Designing a minibinder against a fungal prolyl isomerase

The target was a peptidyl-prolyl cis-trans isomerase from the fungal group leotiomyceta, a type of enzyme that speeds rotation about the peptide bond preceding proline.

Target sequence: MADAGLPSGWEVRHSNSKNLPYYFNESQKQSRWEPPPGTDTEKLKSYMAEHHSAPQITSEATLNGNAGNSGKIRASHLLVKHKDSRRPSSWREAEIKRTKEEAMSIILGHESRIRSGQSSLGQLAVSESDCSSARKMGDLGFFGRGDMQKEFEEAAFQLKPGEMSHVVETASGLHLIERLE

Starting binder, 64 residues in three helices: QYRRLTDKEADMIAMMVFMKMKANGIEFTMEDMERTFAPLRDKYGEENYERIKDYYRDLRLSML

The predicted pose of the binder on its target:
Amino acid sequence: MADAGLPSGWEVRHSNSKNLPYYFNESQKQSRWEPPPGTDTEKLKSYMAEHHSAPQITSEATLNGNAGNSGKIRASHLLVKHKDSRRPSSWREAEIKRTKEEAMSIILGHESRIRSGQSSLGQLAVSESDCSSARKMGDLGFFGRGDMQKEFEEAAFQLKPGEMSHVVETASGLHLIERLE
Amino acid sequence: QYRRLTDKEADMIAMMVFMKMKANGIEFTMEDMERTFAPLRDKYGEENYERIKDYYRDLRLSML
């Protein structure tokens, strides 16, 4: 195997989602965008020029996207923050002063409007969510386990496509979560 | 060996990483987050690293 100049245990791998090389150590379960400390820069430059400057050939499975989405779901959410949220500020308000009880009252009202069919989560999120995803109707895109806070993850992964959660509390605030895919 | 970061310090580090990733348009897969945070593990140690990641997840749920 060609010498990439990497420290023992490290190898070059390719990220299909970013179309970029990265560095991986299987025994330590670590990956990095940058070469690890101790890399021989001249050898790595030679190796990358030979092995990773050529045009990327994508497989049919990668183009299909299913392999990249294994174990992932897509969900949207509406977030109502309160004064005890980890970061009590949002695009809507520089300083959020409402109590958790007030935030609960607000988000329960939103839940009622959604479950009755008066609005959708996405429609309400545009104007009412304290998350920047409001501009995307609350859409967080695809994510897997480990990506989100534990309370959010547990609620989201229990949903079937099209279902909406009860009110979920995290360190960020109070959420309604809707699974899209 | 590693000093325990204050909550404010961990939050600020997570914010700096988040703003850098957002500015570069990088998608936030778990693998991408781990690759982004690996230098932080070297610099601050495992305990602080996990705390920084937890603050990052909060930013993702509020500022993504």

The target's site included a largely nonpolar pocket lined by His77, Met148, Gln149, Phe152 and His175, along with the basic Arg86 and Arg87, the acidic Asp147 and a strand bearing Leu140 and Phe142. All structures and binding outcomes here were computed rather than measured. Each trial altered the best design so far, called the working design, and was judged against it.

Changing aspartate 32 to asparagine and serine 62 to threonine was predicted to be harmless but no improvement, and neither was kept. In helix 2, the neutral amide lost a salt bridge to target Lys18. In helix 3, threonine retained the backbone hydrogen bond to target Ser132 and added packing against Leu79, so loss and gain may have cancelled.

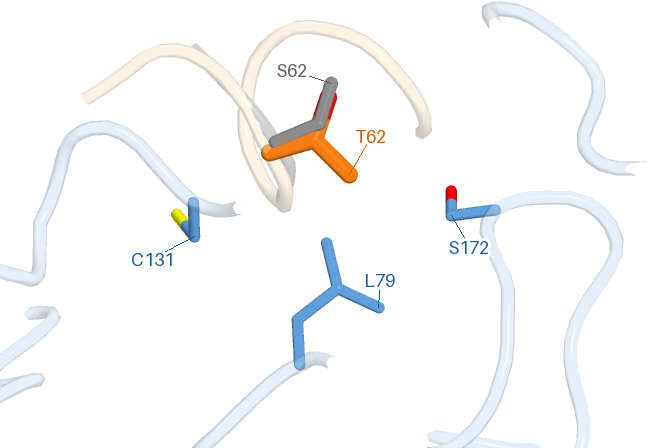
Serine 62 to threonine near target Leu79, Cys131 and Ser172, with the old binder overlaid on the new pose, the old side chain gray, the new orange and target residues blue. In every panel, a dashed line is a polar contact in that particular model; the discussion ignores those that don't recur across predictions.

The calculation strongly disfavored glutamate 27 to serine, arginine 57 to phenylalanine, leucine 61 to glycine and leucine 64 to phenylalanine. The variant could not be placed reliably. From helix 3, binder Leu61 had filled the pocket while Arg57 hydrogen-bonded to the backbone of target Gly146. Glycine and phenylalanine could not take over those roles, a likely cause of the decline.

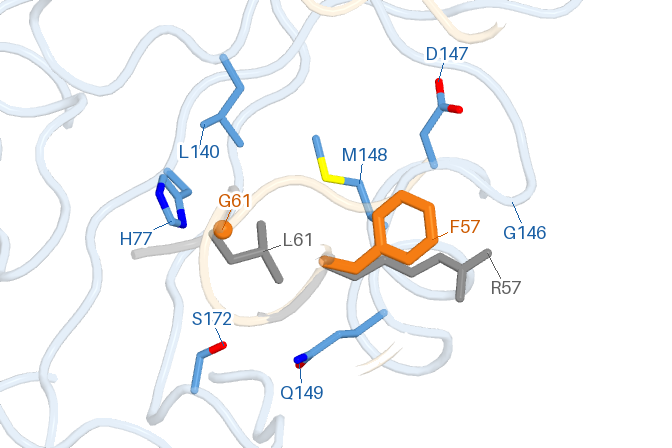
Leucine 61 to glycine and arginine 57 to phenylalanine, overlaid on the earlier pose near target His77, Gly146 and Met148.

Aspartate 42 to tyrosine with serine 62 to tyrosine was computed to be unfavorable, and no dependable pose emerged. The first removed a helix 2 charge that had paired with target Arg32, and the second may have crowded the close backbone approach to target Ser132. The starting sequence remained the working design.

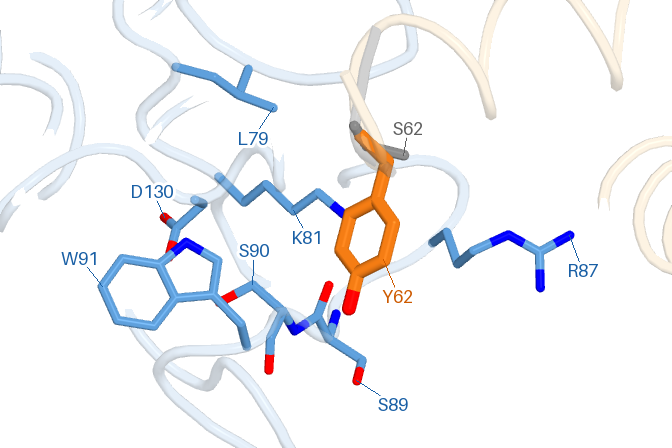
Serine 62 to tyrosine, overlaid on the earlier pose near target Leu79, Lys81 and Arg87.

For methionine 12 to arginine with threonine 29 to tryptophan, the predicted effect was positive, and both were carried forward. Position 12, in helix 1, had no lasting contact before or after. In the following loop, threonine had grazed target Lys72 and Asp147, and tryptophan grazed only Lys72. The binder shifted, but the contacts did not explain the gain.

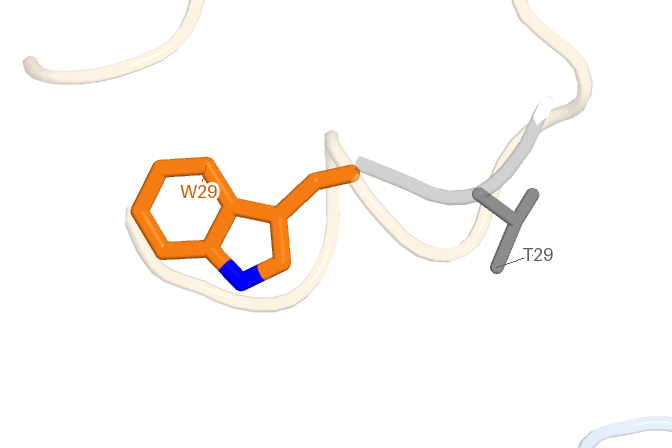
Threonine 29 to tryptophan, with the old binder overlaid on the new pose.

Glutamate 27 to methionine with leucine 64 to glutamine was predicted to be helpful, and the pair joined the working design. Loop position 27 lost only a glancing contact with target Lys45. At the binder's end, glutamine preserved leucine's packing against target Leu140 and its backbone hydrogen bond to Lys136, while adding a hydrogen bond to the Leu140 backbone. That bond, impossible for a leucine side chain, plausibly contributed.

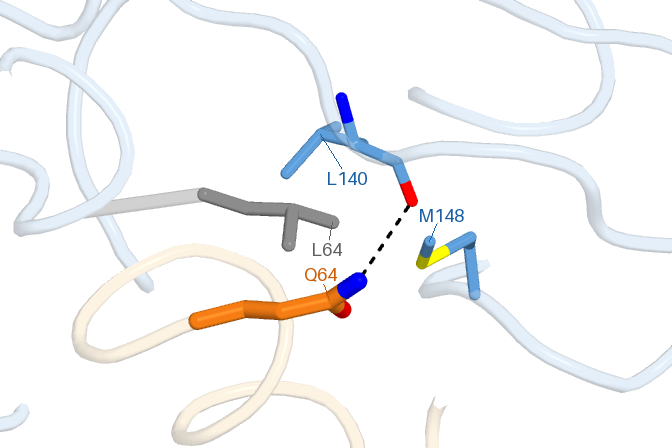
Leucine 64 to glutamine beside target Leu140 and Met148.

A variant combining phenylalanine 28 to leucine, arginine 57 to glutamate, leucine 61 to glutamine and methionine 63 to phenylalanine was expected to be a much weaker binder. Its placement was uncertain. In the earlier pose, it would have set a negative charge beside target Asp147 and a polar amide in the pocket, both probably costly.

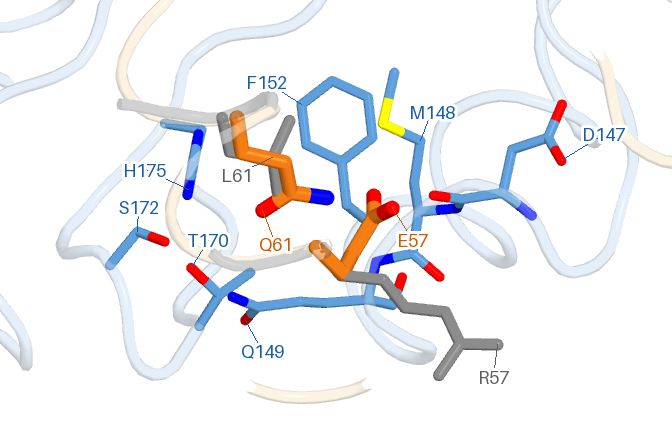
Leucine 61 to glutamine and arginine 57 to glutamate, overlaid on the earlier pose near target Asp147, Met148 and Phe152.

Lysine 20 to arginine, threonine 36 to histidine, phenylalanine 37 to tyrosine and proline 39 to phenylalanine were together favored by the calculation and retained. None of these positions had held a steady contact. Now His36 and Tyr37 in binder helix 2 rested against target Leu20, and His36 hydrogen-bonded to the backbone of target Asn19, while the other two made only light contact. The shifted pose also brought binder Asn24 against target Pro21 and Tyr23, so a broader interface may have helped.

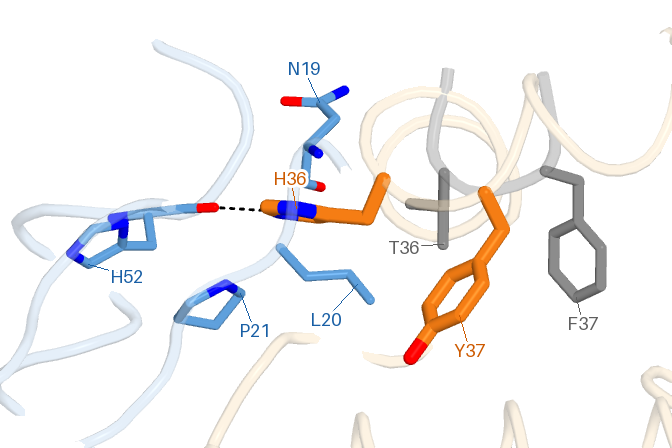
Threonine 36 to histidine and phenylalanine 37 to tyrosine near target Asn19, Leu20 and Pro21, with the old binder overlaid on the new pose.

Tryptophan 29 to lysine with methionine 63 to serine was predicted to be very harmful. By this stage binder Trp29 lay against target Lys72 and Asp147 and hydrogen-bonded to the backbone of Phe142. Lysine merely brushed target Ala54 and Asp147. Losing the broad indole ring probably outweighed a new backbone hydrogen bond from binder Ser63 to target Ser132.

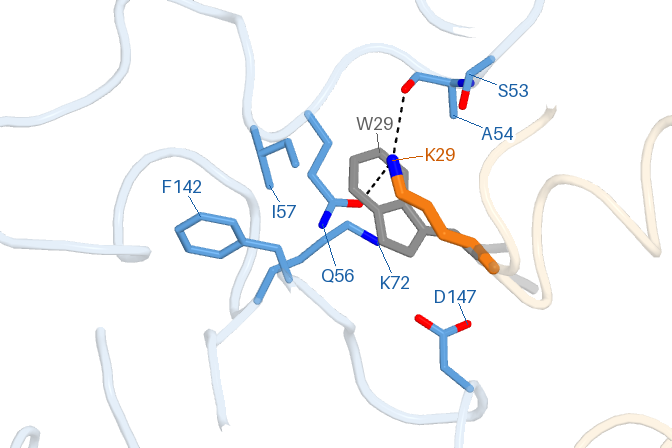
Tryptophan 29 to lysine near target Ala54, Lys72, Phe142 and Asp147.

The predicted effect of aspartate 32 to lysine with leucine 61 to methionine was strongly negative. Binder position 32 lost its contacts with target Ser53 and Ala54. Methionine stayed in the target's pocket but no longer met His77 or Gln149, suggesting that branched leucine fitted better, although either substitution could have been responsible.

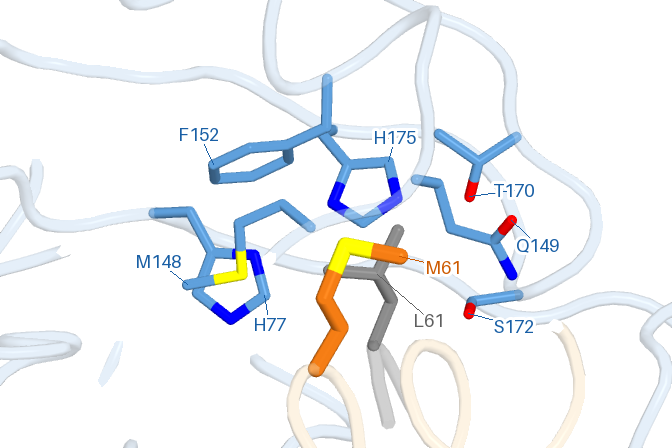
Leucine 61 to methionine among target His77, Met148, Gln149, Phe152 and His175.

Methionine 33 to leucine with leucine 59 to isoleucine was computed to be favorable, and both entered the working design. Position 33, in helix 2, still made no steady contact, and position 59, in helix 3, still leaned on target Arg87. The contacts offered no clear reason for the improvement.

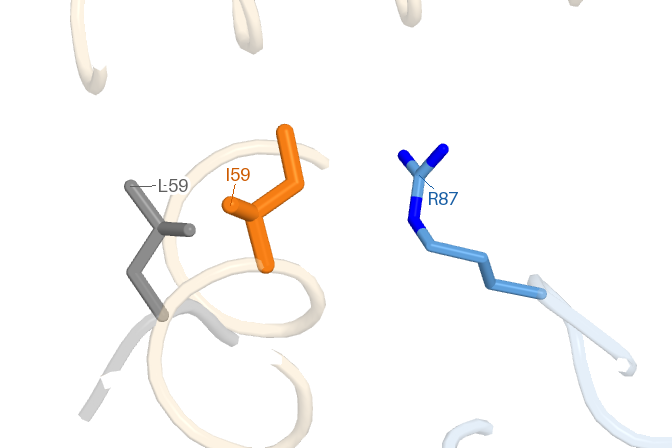
Leucine 59 to isoleucine beside target Arg87.

Tryptophan 29 to asparagine with arginine 35 to threonine was heavily disfavored by the calculation. Asparagine kept contact with target Asp147 but lost Lys72 and Phe142, perhaps because it was too small to span them. Position 35, in helix 2, traded faint contacts with target Asn19 and His52 for packing against Tyr22 as the binder moved.

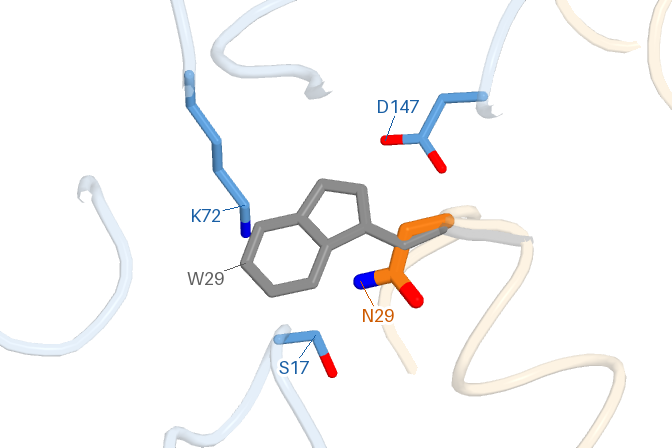
Tryptophan 29 to asparagine near target Lys72 and Asp147, with the old binder overlaid on the new pose.

With tryptophan 29 changed to threonine and glutamine 64 to leucine, the design was expected to be a far weaker binder. These reversions removed the hydrogen bonds to the backbones of target Phe142 and Leu140, along with the ring's packing. Leucine still lay against Leu140, which suggested that this contact could not make up for the losses.

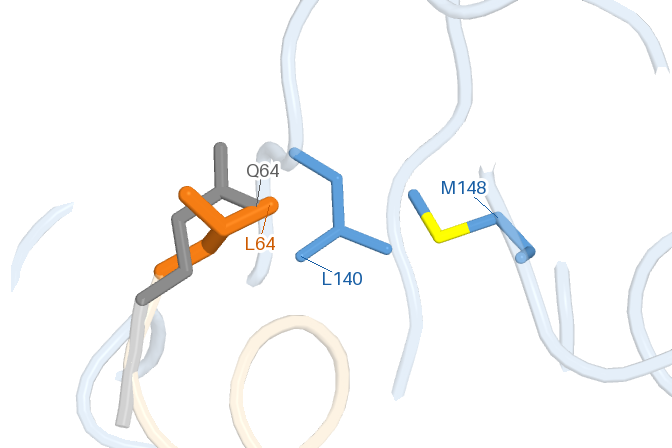
Glutamine 64 to leucine near target Leu140 and Met148, with the old binder overlaid on the new pose.

A trial of tryptophan 29 to threonine, histidine 36 to threonine, isoleucine 59 to leucine and glutamine 64 to leucine was computed to be highly unfavorable. Binder position 36 remained marginal, and position 59 kept its contact with target Arg87. The repeated losses at positions 29 and 64 were the likelier explanation.

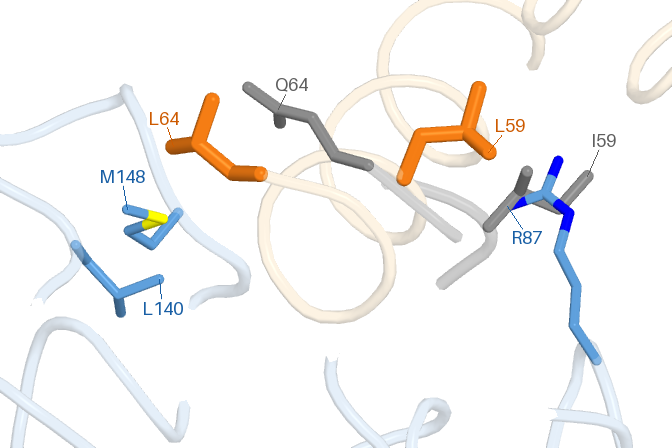
Glutamine 64 to leucine and isoleucine 59 to leucine with target Arg87, Leu140 and Met148.

Glycine 25 to arginine with arginine 35 to histidine had a large negative predicted effect. Loop position 25 made no steady contact in either form, while histidine settled against target Tyr22 in a shifted pose. These contacts left the result unexplained, though the loop may have needed glycine's flexibility.

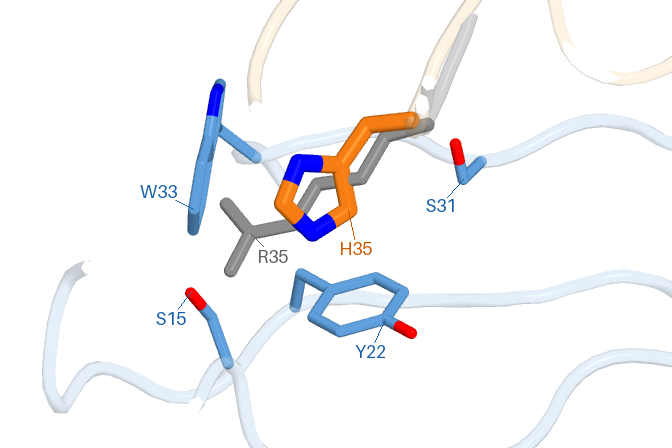
Arginine 35 to histidine near target Tyr22, Ser31 and Trp33, with the old binder overlaid on the new pose.

Arginine 57 to glutamate with glutamine 64 to phenylalanine was predicted to be severely harmful, and no reliable complex emerged. Neither new side chain could donate a hydrogen bond to the target's backbone, and glutamate may also have been repelled by target Asp147.

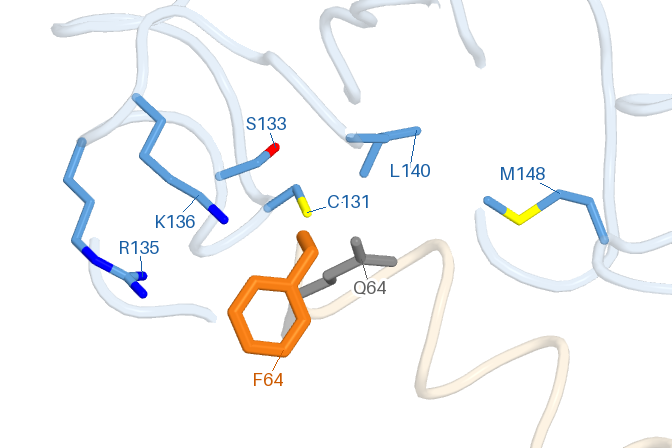
Glutamine 64 to phenylalanine, overlaid on the earlier pose near target Lys136, Leu140 and Met148.

The calculation strongly disfavored histidine 36 to alanine, phenylalanine 39 to aspartate, serine 62 to glutamate and glutamine 64 to leucine. The first two positions had little contact to lose. Binder Glu62 formed salt bridges with target Lys81 and Arg87, where serine had hydrogen-bonded to Lys81. However, the pose shifted, binder Asp54 lost its bonds to target Arg86, and position 64 lost its hydrogen bond to target Leu140. The new charge pairs apparently did not compensate.

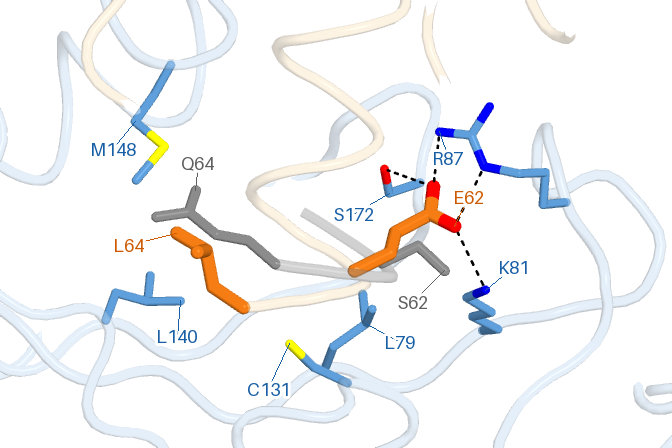
Serine 62 to glutamate and glutamine 64 to leucine with target Lys81, Arg87, Leu140 and Ser172.

Aspartate 11 to tyrosine with glutamine 64 to leucine was computed to be very unfavorable, and the binder's position was unresolved. Removing the helix 1 salt bridge to target Arg87 and the amide that bonded to target Leu140 could each have contributed.

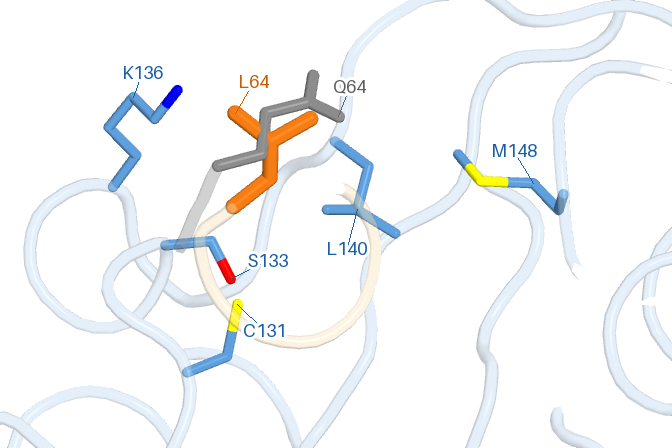
Glutamine 64 to leucine, overlaid on the earlier pose near target Lys136, Leu140 and Met148.

The best design overall was the working design that emerged from the tenth trial, expected to be a much stronger binder than the start. It carried the new residues Arg12, Arg20, Met27, Trp29, Leu33, His36, Tyr37, Phe39, Ile59 and Gln64, and its interface was predicted with confidence.

Final sequence: QYRRLTDKEADRIAMMVFMRMKANGIMFWMEDLERHYAFLRDKYGEENYERIKDYYRDIRLSMQ

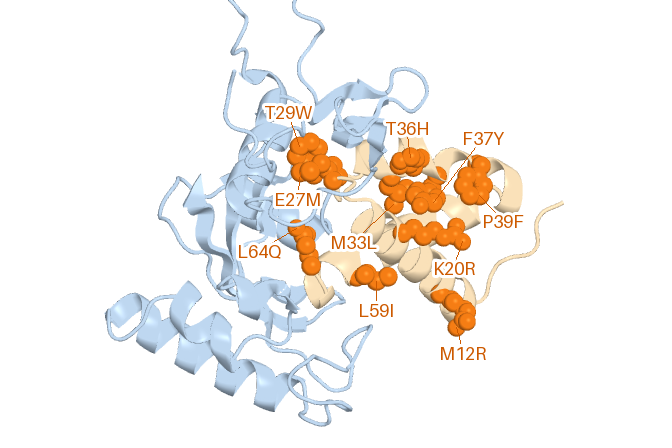
The final complex, with the target pale blue, the binder pale orange and side chains that differ from the start as orange spheres.

Against this target, the predictions favored an interface carried mainly by binder helix 3. Branched, nonpolar Leu61 filled the pocket, positively charged Arg57 lay along target Asp147 and bonded to Gly146, and small Ser62 sat against target Ser132 and Lys81. The binder's acidic Asp11 and Asp54 paired with target Arg87 and Arg86, respectively. Two further anchors reached the target's backbone: a large aromatic hydrogen-bond donor at position 29 and an amide at position 64.

The predictions argued against glycine, glutamine or methionine at binder position 61, acidic or aromatic residues at 57, tyrosine or glutamate at 62, smaller residues at 29 and purely hydrophobic ones at 64. Variants lacking binder Asp11, Gly25 or Arg35 also fared poorly. Because every trial combined substitutions, each of these preferences remained an inference.